Substitutions in a minibinder against an anti-sigma factor antagonist

The target was an anti-sigma factor antagonist from Streptosporangiales, or possibly one domain of that protein. Its binding site was a helical surface where hydrophobic side chains lay beside several arginines.

Target sequence: MNGVHLSGVLPGRTAGAGQAEEDNMTVTPSAPPSDRIVVKLSGGLDSAAAPALREQLIDVLHRGTGVLVLDLSRVLSCDTAGLAVLIGTQRRARLLGTTISLLAPSPVVAKVLRSTGLDRSFSFCAA

Starting binder, 88 residues: MTLLERYIMEALDDVIKDIKEIEKQGTPAAKKLAKIRKKLEKAETYKEVEKIAKEAAKVASKNSAPDYIRLLVYVPLLLMNLEDAKKQ

Modelled complex:
């Protein structure tokens, strides 16, 4: 009865279906490249920029590196959508084995990170 | 679990945990979010999660209290990860 069958069912919430849970779901990633990458962000870190910025940062992560530094020195405004891109990038980096660090956030960006408690999700480079 | 599934589940967990913190306030908005959290915990498909997460964002965006700001970060993060799943 129903409806459109959506692709993608949440892991571990499907009931009644078969369950081949031992099909070797564990994946050991290859060693990442050892170089570091510095990406300078510019403009507003906001909902208008978020989709394009997110795609660019995912592409950078897929190039593979041990360390990704996000230089925020040219980012003077930030909203929650922009923060979502930063957090999403950090979460992807962690699972890929890349260390992410933030460099030179403005007082405005630093305050938003601190007020949300999300500053604890990041390392910060010394200026 | 694939990496995409991990990103989705981690973002969903962030939303649920944040709502649980907001629930402690006992305000009308917090009680609304508690009902939404229970729906999120029962959801079985990405489409259901997407619809329910948007309800949570609506409640949070109508509140001026700073306690809701983190939810306005986590729901967009979850929605962006769910959008990636549609491209697969």

The starting binder met this surface with its first and fourth helices and also touched the target's N-terminal segment. Each mutant was built on the working design, the best found up to that point, and compared with it. All structures and outcomes here came from computation, and no affinity was measured.

The first mutant was Y7M+R70A. Binder Tyr7 had rested against the target's Arg92 and Leu95, while binder Arg70 had hydrogen-bonded to the backbone of Thr116 and leaned on Leu118. Computed binding went down sharply. The mutant could not be placed reliably on the target, so its contacts were unknown and neither substitution could be singled out.

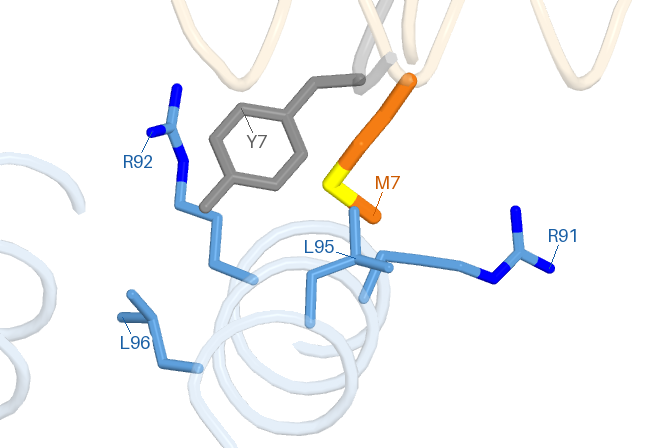
Y7M, laid onto the earlier design's pose, near target Arg91, Arg92, Leu95 and Leu96, with the old side chain gray, the new one orange and target residues blue. Dashes in these pictures mark polar contacts in a single prediction; the text follows the consensus of the predictions, so the two can differ.

In Y46F+N81Q, the binder's Tyr46 had touched the target's Gly8 and Leu10, with a backbone hydrogen bond to Gly8, and its Asn81 had hydrogen-bonded to Arg54 and Arg92. The pair brought computed binding down a long way. The binder shifted, Phe46 found no lasting partner and Gln81 only grazed target Gly88. Either set of lost contacts may have contributed.

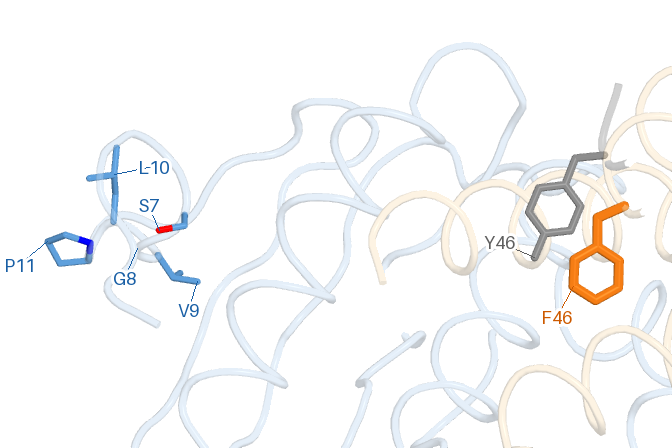
Y46F beside target residues Ser7 through Pro11.

D14E lengthened an acidic side chain in the binder's first helix that had formed a salt bridge with target Arg91. Computed binding fell steeply. Glu14 kept the bridge, but binder Arg70 lost its hydrogen bond to Thr116, and binder Leu77 and Met80 lost contact with Ile87 and Ala84, respectively. The extra length may have unsettled the fourth helix, even though its Tyr74 gained contacts.

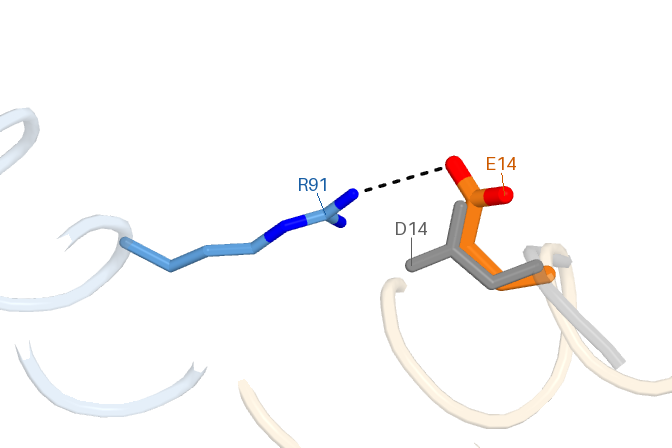
D14E beside target Arg91.

V49L+L77F enlarged two hydrophobic binder residues, Val49, which had touched the target's Leu10, and Leu77, which had touched its Ile87. The result was a large drop in computed binding. Leu49 had no stable contact, Phe77 lay against target Gly88 and Arg91, and the binder moved, breaking its Asp84 salt bridge to Arg92. The ring may have been too bulky, although it was never tested alone.

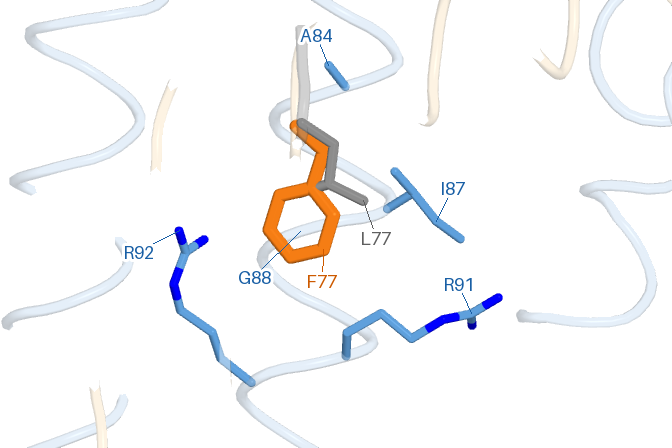
L77F among target Ala84, Ile87, Gly88, Arg91 and Arg92.

M1Q+V49A changed binder Met1 and Val49, which had touched Pro11 and Leu10 in the target's N-terminal segment. Computed binding went down. Neither new residue kept a consistent contact, suggesting that a polar or smaller side chain gave up useful hydrophobic packing.

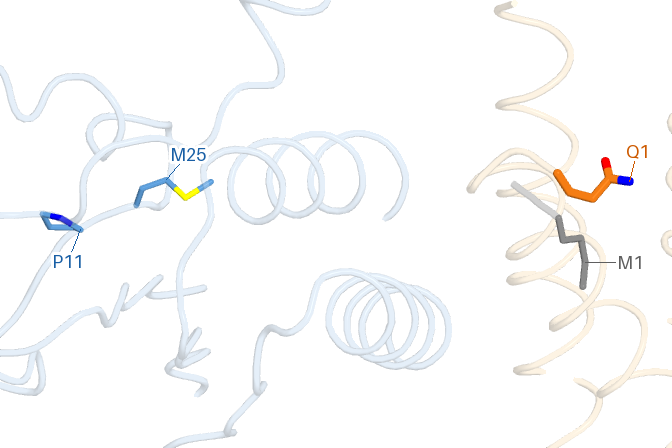
M1Q near target Pro11 and Met25.

R70Q replaced just the binder arginine that reached the target's Thr116 backbone and Leu118. Down went computed binding, by a wide margin. Gln70 preserved the hydrogen bond, but both it and binder Tyr74 were out of contact with Leu118. The hydrogen bond alone was apparently not enough, and arginine's long aliphatic stem probably helped cover the leucine.

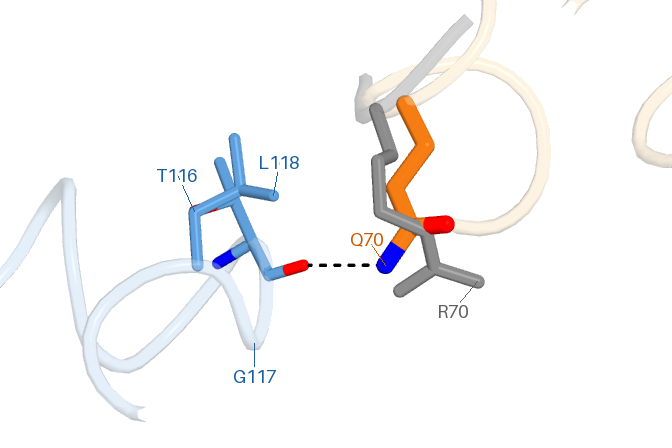
R70Q beside target Thr116, Gly117 and Leu118.

D14Y put an aromatic ring in place of the binder aspartate paired with target Arg91. Computed binding dropped heavily. Tyr14 lay against Arg91 and hydrogen-bonded to it, but the charge pair was gone and binder Arg70 left Leu118. As with glutamate, a larger residue touching Arg91 may have disturbed contacts farther away.

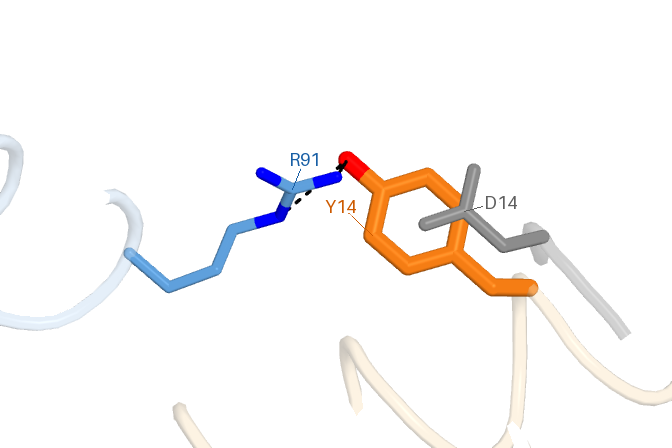
D14Y beside target Arg91.

L12I moved the branch point of a binder side chain that had rested on target Leu10. This sent computed binding down. Ile12 still touched Leu10, and binder Arg70 even gained packing with Thr116, so the contacts did not explain the decline. The starting sequence remained the working design.

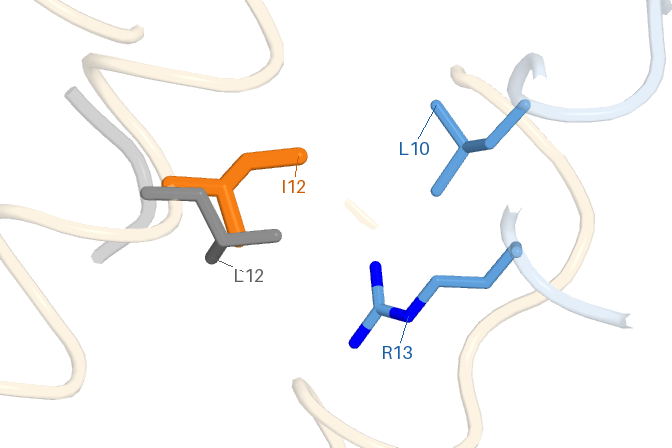
L12I near target Leu10 and Arg13.

K47E+M80A reversed the charge of binder Lys47, which had no regular partner, and shortened binder Met80, which had lain across the target's Arg54, Ala84 and Val85. Computed binding went up, and this mutant became the working design. Glu47 also stayed clear of the target, Ala80 touched only Arg54, and binder Arg70 gained packing with Thr116. A smaller residue may have let the fourth helix settle better, but the two substitutions were not separated.

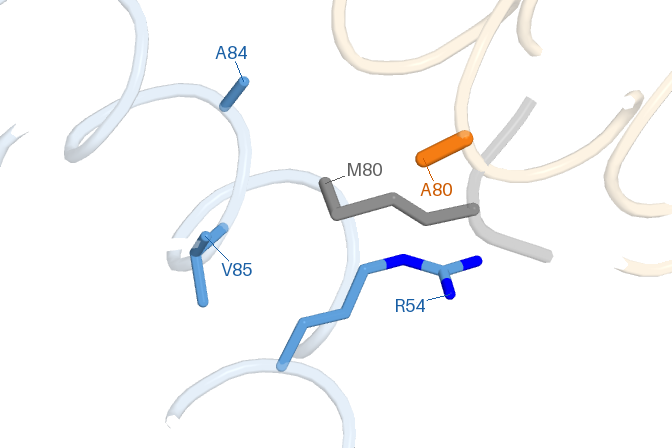
M80A beside target Arg54, Ala84 and Val85.

M9L+R70T altered binder Met9, which had touched target Pro11, and Arg70, which by then engaged Thr116 and Leu118. Computed binding declined. Leu9 lost its partner, and Thr70 touched Thr116 without the hydrogen bond. As in R70Q, positions 70 and 74 both lost Leu118, again suggesting a role for arginine's reach, though M9L may have contributed.

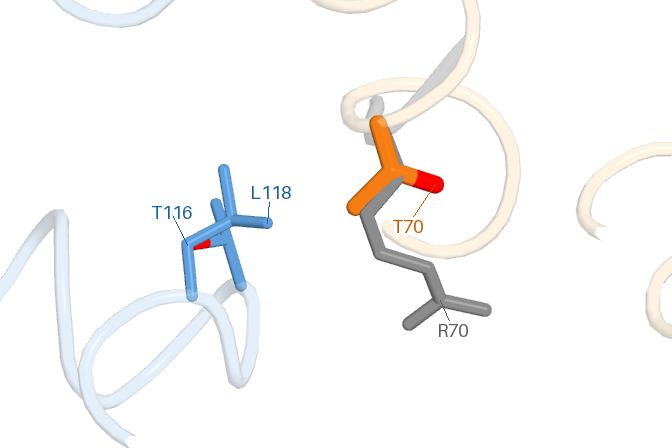
R70T beside target Thr116 and Leu118.

P76N replaced a proline in the binder's fourth helix that had only brushed target Ala84. Computed binding rose, and the substitution joined K47E and M80A in the working design. Asn76 hydrogen-bonded to the target's Thr80 and lay against Ala81. Binder Leu72 gave up its backbone hydrogen bond to Thr80, while binder Pro66 gained contacts with Ser115 and Thr116. The polar side chain probably suited the threonine, and removing proline may also have relaxed the helix.

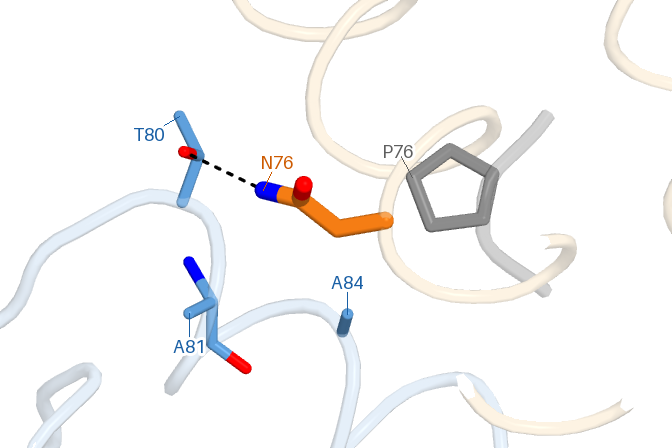
P76N beside target Thr80, Ala81 and Ala84.

R6Q+E47K changed binder Arg6, which had rested on target Leu95, and restored lysine at position 47, where glutamate had no steady partner. Computed binding held about level, so the working design stayed. Gln6 scarcely reached Leu95, Lys47 remained unengaged, and binder Glu10 gained a salt bridge with Arg91. This hinted, without proving it, that M80A had mattered more than K47E.

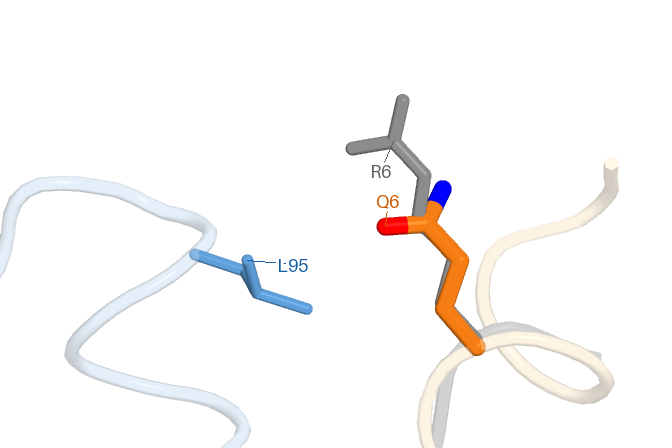
R6Q beside target Leu95.

L72N+V73T made two hydrophobic binder residues polar. Leu72 had touched the target's Thr80, and Val73 had sat among Thr80, Leu83, Ala84 and Leu118. There was little change in computed binding, and the pair was not kept. The binder shifted, Asn72 hydrogen-bonded to Thr80, and Thr73 retained all of valine's partners except Thr80. Threonine's similar shape, together with the new bond, may have offset the loss of hydrophobic surface.

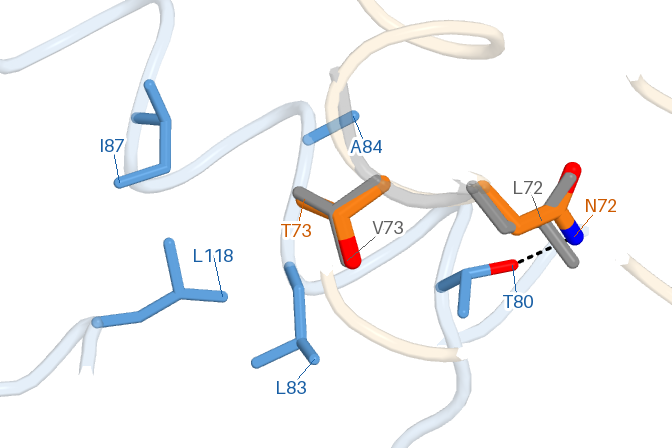
L72N+V73T among target Thr80, Leu83, Ala84, Ile87 and Leu118.

R6K+D14M replaced binder Arg6, against target Leu95, and Asp14, paired with Arg91. Computed binding was essentially unchanged, and the working design was retained. Lys6 made only slight contact with Leu95, and Met14 with Ile87. Binder Glu10 formed a salt bridge with Arg91, perhaps standing in for Asp14. The aspartate thus appeared dispensable in this setting, despite the earlier losses at that position.

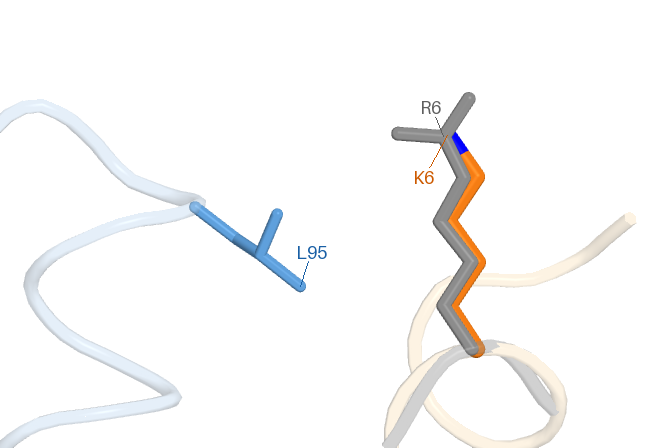
R6K beside target Leu95, with the old binder laid onto the new pose.

N76Q+K87H changed binder Asn76, which engaged the target's Thr80 and Ala81, and Lys87, which had a salt bridge with Glu55. Computed binding stayed about where it was, and neither substitution was carried forward. The binder moved, and Gln76 hydrogen-bonded to both Thr80 and the Ala81 backbone, while His87 had no persistent contact. Either amide seemed to suit position 76, although a gain there could have masked the lost bridge.

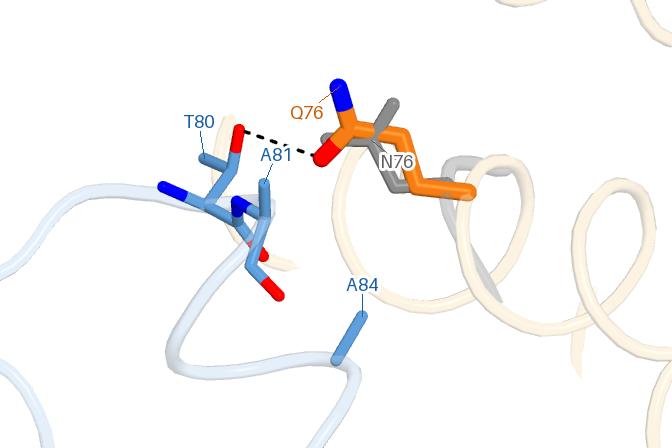
N76Q beside target Thr80, Ala81 and Ala84.

D14N+Y74R removed the charge from binder Asp14, the partner of target Arg91, and added one at Tyr74, which had rested on Leu118. Computed binding went far down. Both new residues only skimmed those partners, and binder Arg6 and Pro66 lost contact with Leu95 and Thr116, respectively. Since Asp14 had been replaced once without cost, losing the ring beside Leu118 was a plausible cause, but it was not isolated.

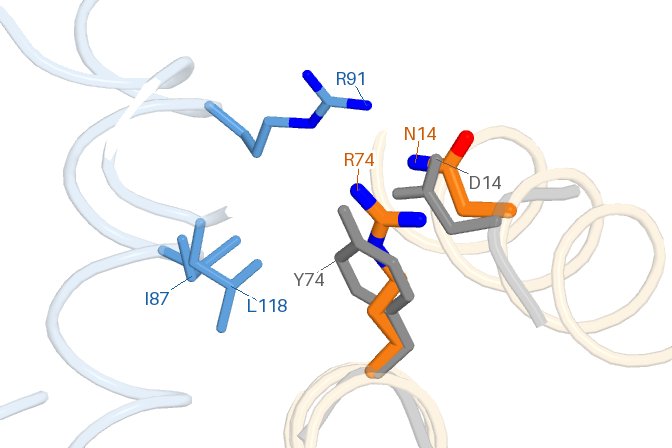
D14N+Y74R near target Ile87, Arg91 and Leu118.

The best design overall was K47E+P76N+M80A. Its computed binding was far above that of the starting binder, and its interface was predicted with confidence.

Final binder: MTLLERYIMEALDDVIKDIKEIEKQGTPAAKKLAKIRKKLEKAETYEEVEKIAKEAAKVASKNSAPDYIRLLVYVNLLLANLEDAKKQ

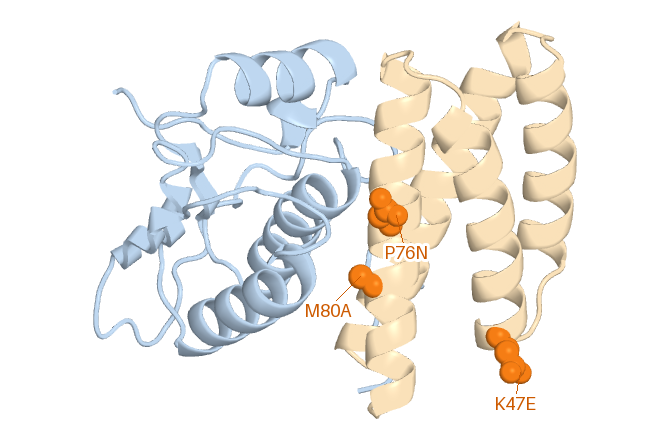
The whole final complex, with the target pale blue, the binder pale orange and side chains that differ from the start shown as orange spheres.

The predictions favored an interface carried mainly by the binder's fourth helix. Arg70 supplied both a hydrogen bond to the target's Thr116 backbone and the length to reach Leu118, which binder Tyr74 and Val73 also covered. Position 73 suited a compact branched side chain, position 76 an amide facing target Thr80, and position 80 apparently a small residue beside Arg54. The target's arginines were met by binder acids, with Asp84 pairing with Arg54 and Arg92, Glu10 with Arg94, and Asp14 with Arg91. Binder Tyr7 lay against Arg92 and Leu95, while positions 6, 72 and 87 seemed more tolerant.

The predictions argued against shortening binder Arg70, putting glutamate or tyrosine at position 14, and isoleucine at position 12. On the weaker evidence of paired substitutions, they also disfavored replacing Tyr7, Tyr74 or Asn81 and enlarging Leu77. Above all, they favored designs that kept the target's Leu118 covered while giving its Thr80 a polar partner.